# Changing a minibinder against a bacterial ester cyclase

The target is a bacterial ester cyclase.

Target sequence: MTGERNKQIVARFYEQAINDRDLEAVDRYLSEGFVHNGEPRGRAGQRAAIALFLDAFPDLGHTIAFSLAEDDLVAARQGWEGTHAGSFLGVAPTGKRVSFTSTAVLRIEAGQIAEVWDEADMLSVLAQVGALKLGGGSGGKA

Starting binder: MSEKIEKLIEELFELAEKNINRQSARRFVEALLREVEEEDDEEVAIKMLKKAQEIAKEFRKYAI

Backbone model:
Amino acid sequence: MTGERNKQIVARFYEQAINDRDLEAVDRYLSEGFVHNGEPRGRAGQRAAIALFLDAFPDLGHTIAFSLAEDDLVAARQGWEGTHAGSFLGVAPTGKRVSFTSTAVLRIEAGQIAEVWDEADMLSVLAQVGALKLGGGSGGKA
Amino acid sequence: MSEKIEKLIEELFELAEKNINRQSARRFVEALLREVEEEDDEEVAIKMLKKAQEIAKEFRKYAI
Repeated sequence: MTGERNKQIVARFYEQAINDRDLEAVDRYLSEGFVHNGEPRGRAGQRAAIALFLDAFPDLGHTIAFSLAEDDLVAARQGWEGTHAGSFLGVAPTGKRVSFTSTAVLRIEAGQIAEVWDEADMLSVLAQVGALKLGGGSGGKA
Repeated sequence: MSEKIEKLIEELFELAEKNINRQSARRFVEALLREVEEEDDEEVAIKMLKKAQEIAKEFRKYAI
């Protein structure tokens, strides 16, 4: 029961913040002192990170393939899809569809997400938008 | 490879480890090295490496 409620908290946060593009979900579901991968971001920091990502991929979609809960922890295997339609890490929009995955462990405290340890396949995103080909053409072949 | 380019690569690896993670940093640097080693113009290679450093520095801003 506690584990199922904690999984629902996590799922509702991502659904509202990402799929509904409702950044007020940060205030509803994240603790004031929210920590991301050891960085004390708070709500404002996480809202800013989500906003930047949504600016780059305005149609970003999120799914949970599965989640597990034990004690105050939720582990979620996540899928992400979107169109590279805004600047992303200094890369001008390419119009390309991207998809990538992540795995997150989230700690729930007092009904809110207090901390996340997230591992996302961001290198795959960079490859899909062509960012790993940073120079102009391959002049070395000439 | 020039000493300047080698130093920029070391700095890139350190930035990538710090701002992305160790596993992805190796893959990121290896992919870029293929591009840099094929580039005959040192000034273009330096520009490529500095752009990659900017990407690595900014990565944490987009981690959600």

None of these binders was made or tested, and all structures and binding effects are computed predictions.

## Trial 1: E58Q

Let's talk about E58Q. It leaves predicted binding about where it is. In the binder's third helix, E58 only grazes target L89, while the uncharged glutamine rests against it. That closer fit brings no clear benefit, so the starting design remains the running best.

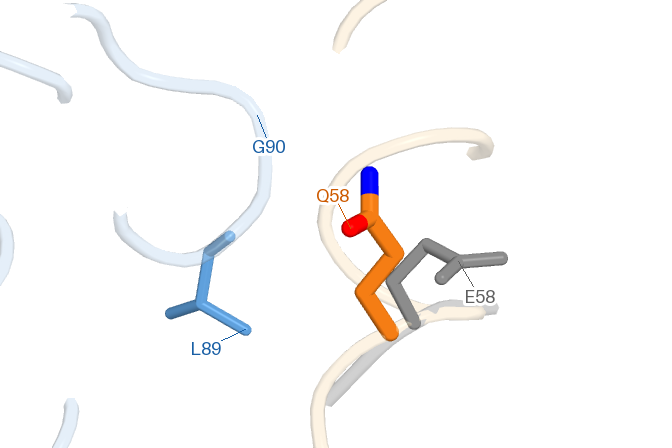
E58Q beside target L89 and G90, with the old side chain in gray, the new one in orange and target residues in blue. The close-ups each come from a single predicted structure, whose polar contacts are dashed; a bond that most other predictions lack is treated as absent in the text.

## Trial 2: I64Q

The interaction made by the I64Q variant is predicted to lose strength against the running best. I64, the binder's last residue, nestles among target A49, I50, F53 and W80, and its backbone hydrogen-bonds to Q46. The variant has no reliable placement, probably because a polar amide suits this greasy pocket poorly. I64 stays.

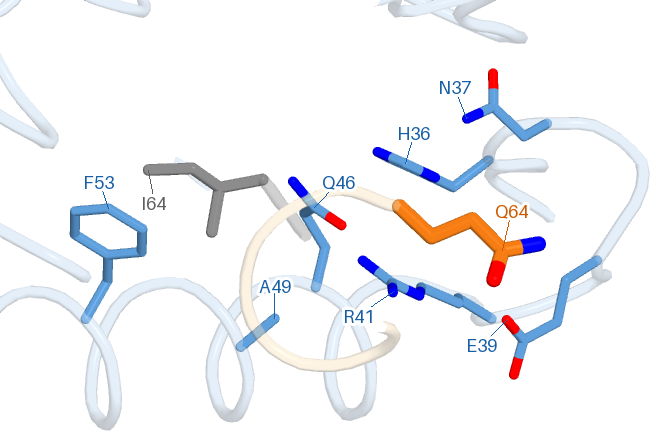
I64Q overlaid on the earlier pose, near target Q46, A49 and F53.

## Trial 3: F28E

Quick pass on F28E: it seems to hurt predicted binding. F28, in the binder's second helix, lies against target L123 and L132. With glutamate, the model cannot settle on a bound arrangement. Burying a charge between leucines is likely costly, and F28 is kept.

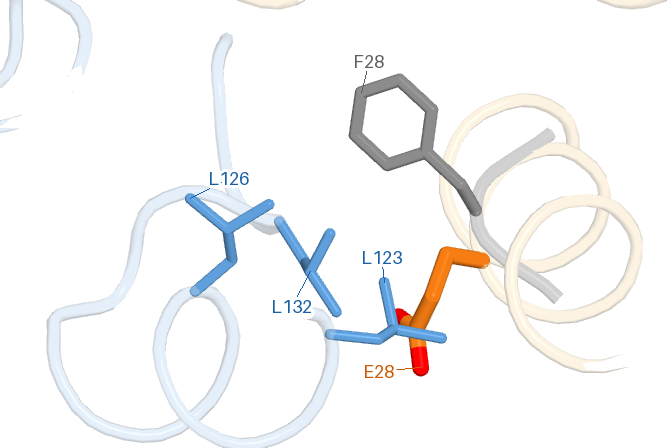
F28E overlaid on the earlier pose, near target L123, L126 and L132.

## Trial 4: D40S

Let's talk about D40S. Computed binding hardly moves. Neither aspartate nor serine makes lasting contact with the target from this binder loop, and the change is not carried forward.

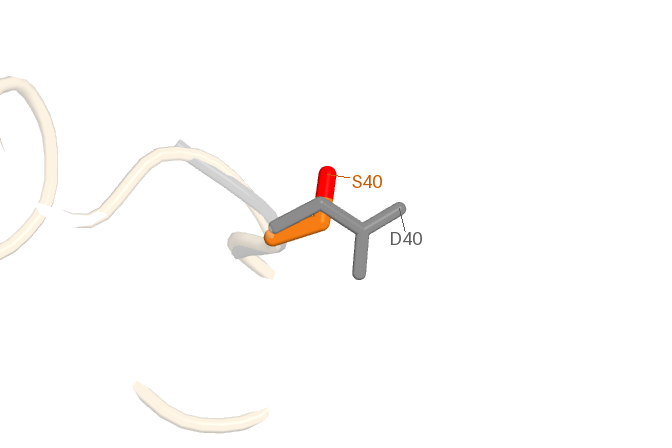
D40S, with no target residue near enough to draw.

## Trial 5: S24T

The S24T variant's interaction is predicted to gain strength over the running best. S24, in the binder's second helix, has no steady partner, whereas threonine touches target L123, plausibly through its extra methyl group.

Elsewhere, binder E35 gains a hydrogen bond to the target's K133 backbone, and E58 meets L89. Binder M48 and I55 lose touch with target G135 and L89 respectively, and I64 loses its bond to Q46, so the benefit may not be purely local. T24 joins the running best.

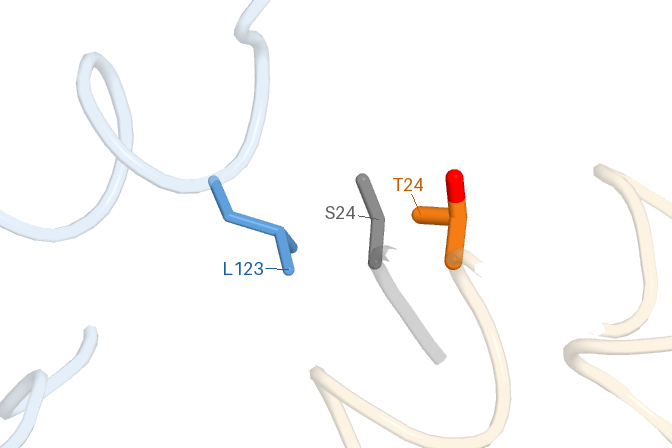
S24T beside target L123.

## Trial 6: A31F and Y62V

Quick pass on A31F with Y62V: the pair seems to weaken modelled binding. Binder A31 sits against target L132. Binder Y62 spreads over target L52, F53, F88 and L89 and hydrogen-bonds to the L89 backbone.

The variant cannot be placed with confidence. Phenylalanine may crowd position 31, or valine may be too small to replace the tyrosine ring, but the trial cannot separate these effects. Both changes are dropped.

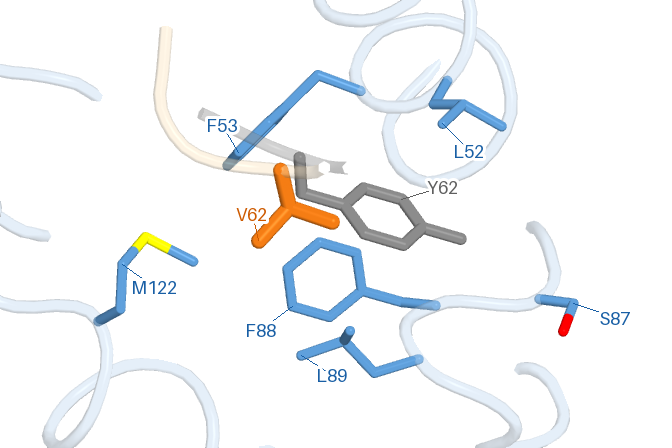
Y62V near target L52, F53, F88 and L89.

## Trial 7: A31I and A63Q

Let's talk about A31I with A63Q. Together they greatly help predicted binding. Isoleucine extends the reach of binder position 31 from target L132 to L134 as well. In the binder's tail, Q63 keeps alanine's backbone hydrogen bond to target R41.

Binder Y62 gains a hydrogen bond to the target's S87 backbone and I64 regains its bond to Q46, while F59 loses contact with M122. The pair enters the running best, with neither change yet singled out.

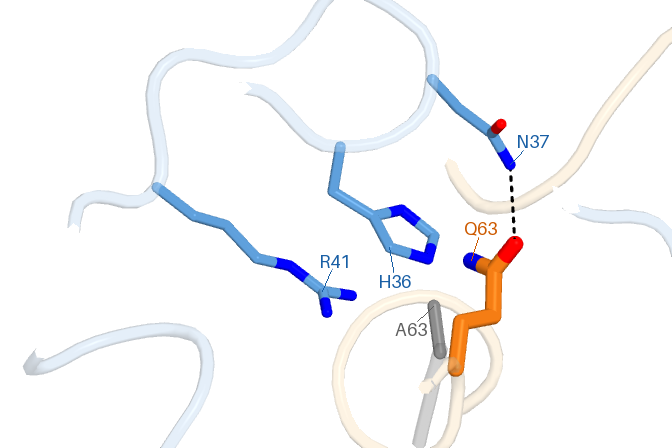
A63Q near target H36, N37 and R41.

## Trial 8: I31A

The interaction made by the I31A variant is expected to be stronger than that of the running best. Restoring alanine keeps the contact with target L132 but gives up L134, and binder Y62 loses its bond to S87. Lost contacts do not explain a gain, though a small residue may let the helix sit more comfortably.

This new running best differs from the trial 5 design only by A63Q, so the glutamine earns the credit for the earlier advance.

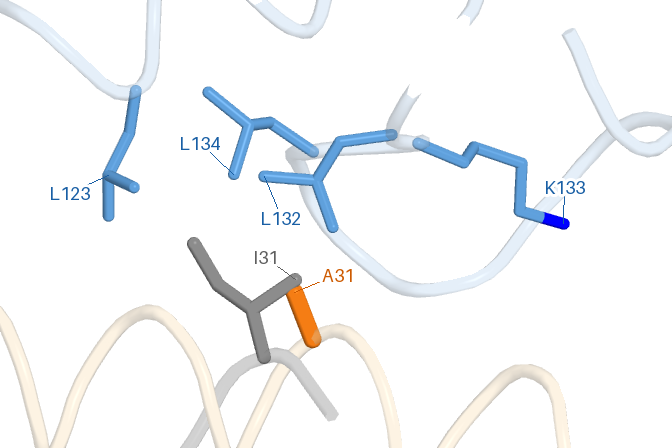
I31A near target L123, L132, K133 and L134.

## Trial 9: K61A

Quick pass on K61A: it looks harmful to predicted binding. K61, late in the binder's third helix, leans on target L52, while alanine merely brushes A49 and L52. Binder F59 also loses contact with target L126. Lysine's long hydrocarbon stem probably provides useful packing, and it stays.

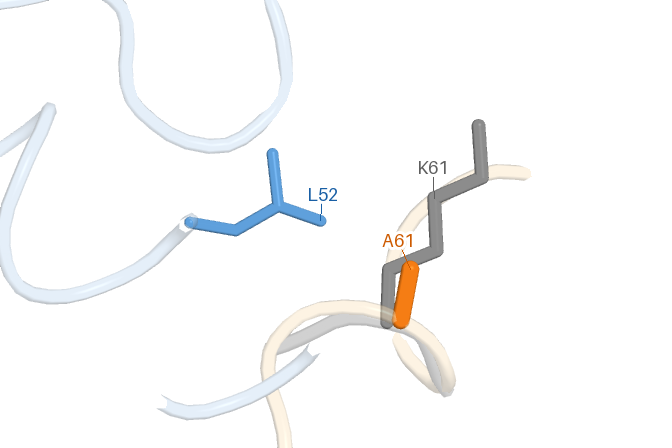
K61A beside target L52.

## Trial 10: R27L, E38R, K51R and I64V

Let's talk about R27L, E38R, K51R and I64V. The set badly hurts predicted binding. Binder L27 scarcely reaches target L123, which arginine lay against. Binder positions 38 and 51 had no steady partners; now R38 brings positive charge near target K133, and R51 skims G90 and V91. Binder V64 keeps isoleucine's contacts, but E35 loses its bond to the K133 backbone.

Repulsion and poorer packing are plausible causes, though no single change can be blamed. All are discarded.

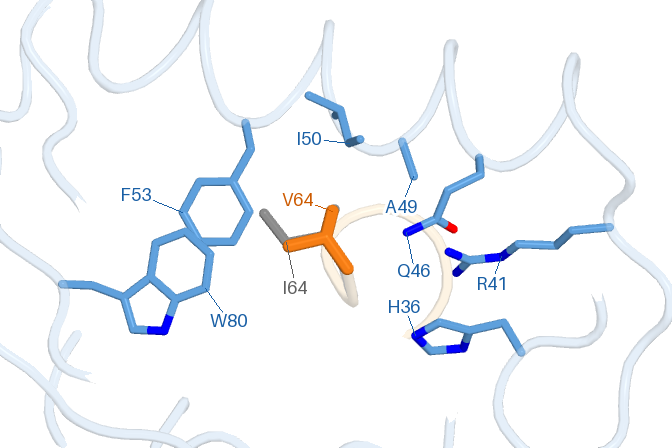
I64V among target Q46, A49, I50, F53 and W80.

## Trial 11: E54R

The E54R variant's interaction is computed to lose much of its strength against the running best. Neither residue steadily touches the target from this spot in the binder's third helix, so contacts offer no explanation. Reversing the charge might disturb the binder's own electrostatics. E54 remains.

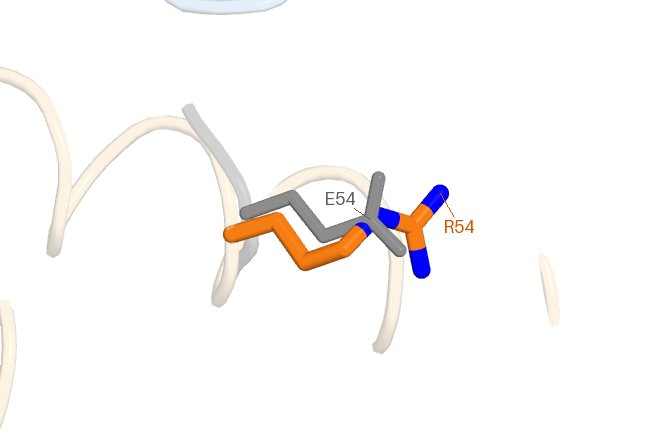
E54R, with no target residue close enough to show.

## Trial 12: I64H

Quick pass on I64H: predicted binding falls sharply. Isoleucine fills the pocket of target A49, I50, F53 and W80, whereas histidine leaves the binder without a dependable pose. As with glutamine, a polar side chain appears to be a poor match here, and I64 is retained.

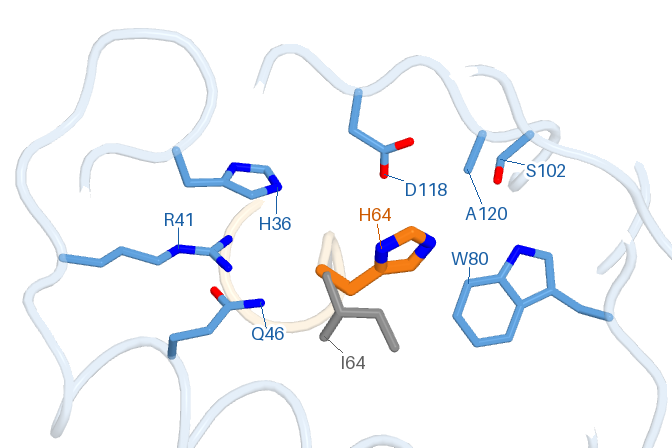
I64H near target H36, R41, Q46 and W80.

## Trial 13: F59W

Let's talk about F59W. It makes little difference to predicted binding. In the binder's third helix, F59 contacts target L89 and L126, and the larger tryptophan adds M122. Binder F28 also reaches target L126, and Y62 recovers its bond to S87. More contacts need not mean a better design, and the running best is unchanged.

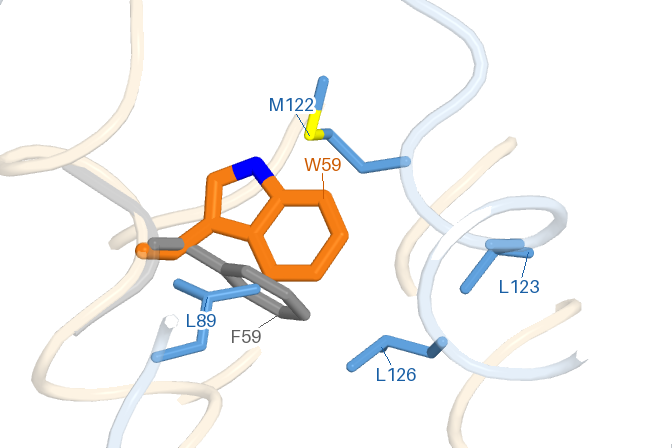
F59W among target L89, M122, L123 and L126.

## Trial 14: R27L and K61L

The interaction made by the R27L and K61L variant is predicted to be far weaker than that of the running best. Binder R27 and K61 rest on target L123 and L52 respectively, and with leucines in their place no trustworthy pose emerges. Long stems with water-facing charged tips may suit these sites better than branched hydrocarbons. Neither change is isolated, and neither is kept.

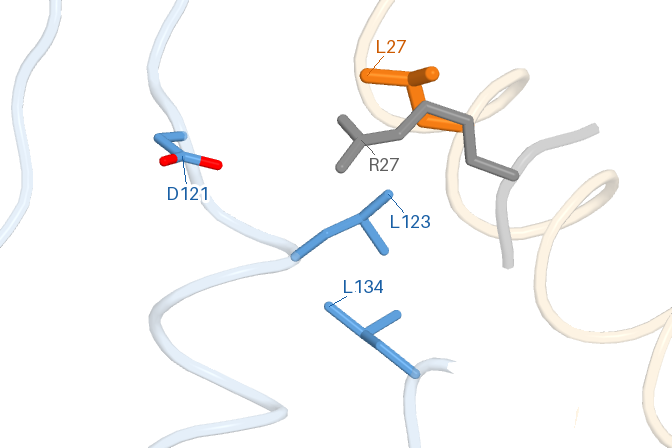
R27L near target D121, L123 and L134.

## Trial 15: R34A

Quick pass on R34A: it seems binding-neutral in the model. R34, in the binder's second helix, only brushes target G135, and alanine has no steady contact. That touch appears dispensable, but the running best keeps R34.

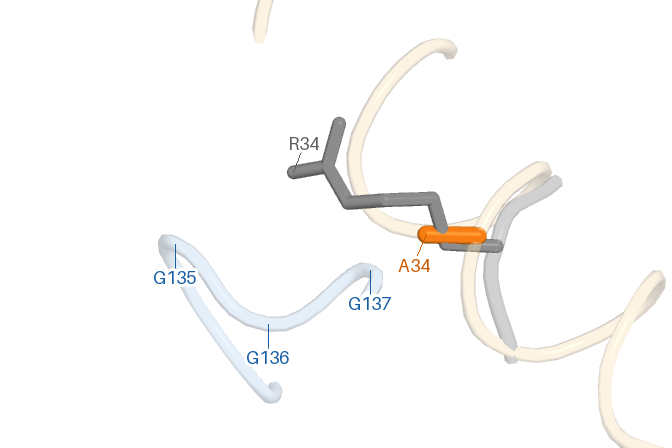
R34A near target G135, G136 and G137.

## Trial 16: F28P, E35Q, E38V and I55A

Let's talk about F28P, E35Q, E38V and I55A. Together they severely hurt modelled binding. In the running best, F28 contacts target L123 and L132, E35 engages K133, and I55 touches L89, V91 and L126. Binder E38 has no steady partner.

The variant finds no convincing placement. Proline could disrupt the second helix, and alanine removes hydrophobic bulk, but the individual costs are unknown. None is adopted.

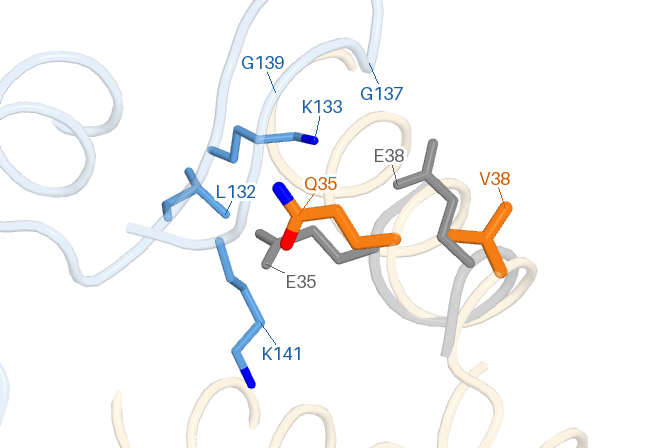
E35Q and E38V overlaid on the earlier pose, near target L132, K133 and K141.

## Trial 17: N21S, L32V, E58L and F59W

The interaction made by the N21S, L32V, E58L and F59W variant gains predicted strength over the running best. In a binder loop, S21 hydrogen-bonds to target E119, where asparagine had no steady partner, and binder T24 now bonds to E119 too. Binder V32, like leucine before it, only grazes target L132. Binder L58 offers target L89 a hydrophobic neighbor in place of glutamate, and W59 again adds M122.

F59W alone was neutral, so the gain probably involves the other changes, perhaps through the hydroxyls meeting E119. All four are carried forward.

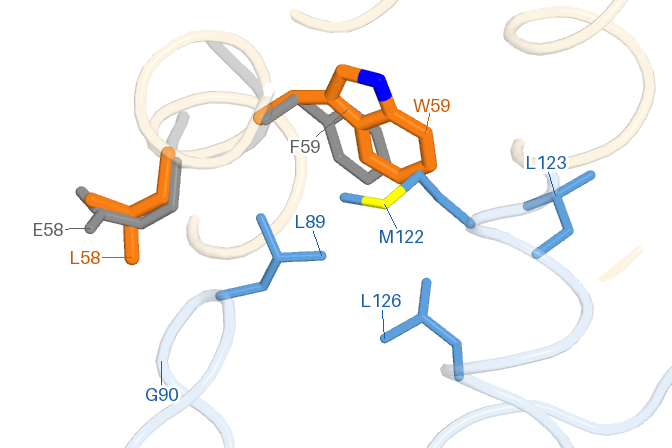
F59W and E58L near target L89, M122 and L126.

## Trial 18: W59E and R60H

Quick pass on W59E with R60H: the pair seems to hurt predicted binding greatly. Binder W59 covers target L89, M122 and L126, while binder R60 forms a salt bridge with E39 and a backbone hydrogen bond to R41. The variant's position is uncertain. Glutamate would put charge on a greasy patch, and the shorter, mostly neutral histidine is unlikely to sustain the salt bridge. Either could be responsible, and both are dropped.

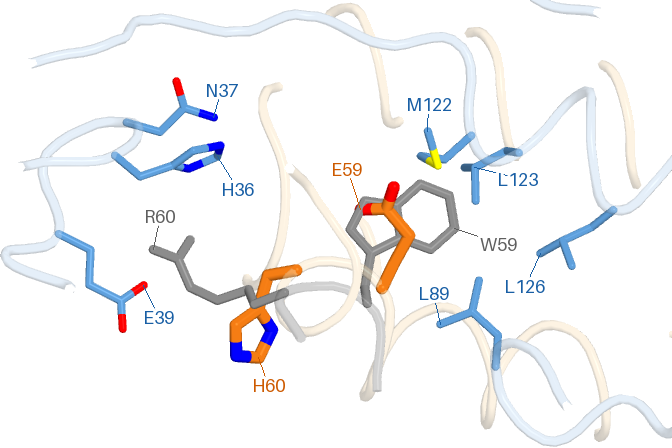
W59E and R60H near target E39, L89, M122 and L126.

## What the predictions favor

The best design overall comes from trial 17 and carries N21S, S24T, L32V, E58L, F59W and A63Q. It is predicted to bind far better than the start, with a confidently modelled interface.

Final binder: MSEKIEKLIEELFELAEKNISRQTARRFVEAVLREVEEEDDEEVAIKMLKKAQEIAKLWRKYQI

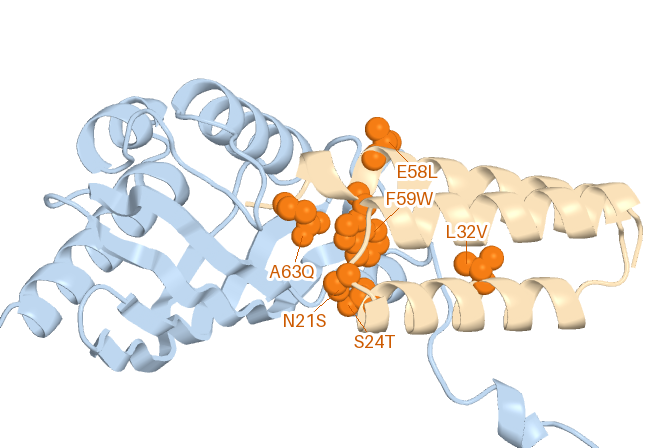
The final complex, with the target in pale blue, the binder in pale orange and side chains that differ from the start as orange spheres.

The predictions favor hydrophobic cover for target L89, M122, L123, L126 and L132, supplied by binder F28, I55, L58 and an aromatic ring at 59, with a small alanine at 31. At the binder's end, Y62 lies over target L52, F88 and L89, and an aliphatic I64 fills the pocket beside F53 and W80. Glutamine is preferred to alanine at 63, although the contacts do not reveal why.

Around this core, the favored design pairs hydroxyls at binder positions 21 and 24 with target E119, E35 with K133, and R60 with E39. It retains long, charged side chains at 27 and 61.

The predictions argue against polar residues at binder position 64, glutamate at 28, alanine at 61 and arginine at 54. Leucine at 27 and positive charge near target K133 are also suspect, though they appear only alongside other changes.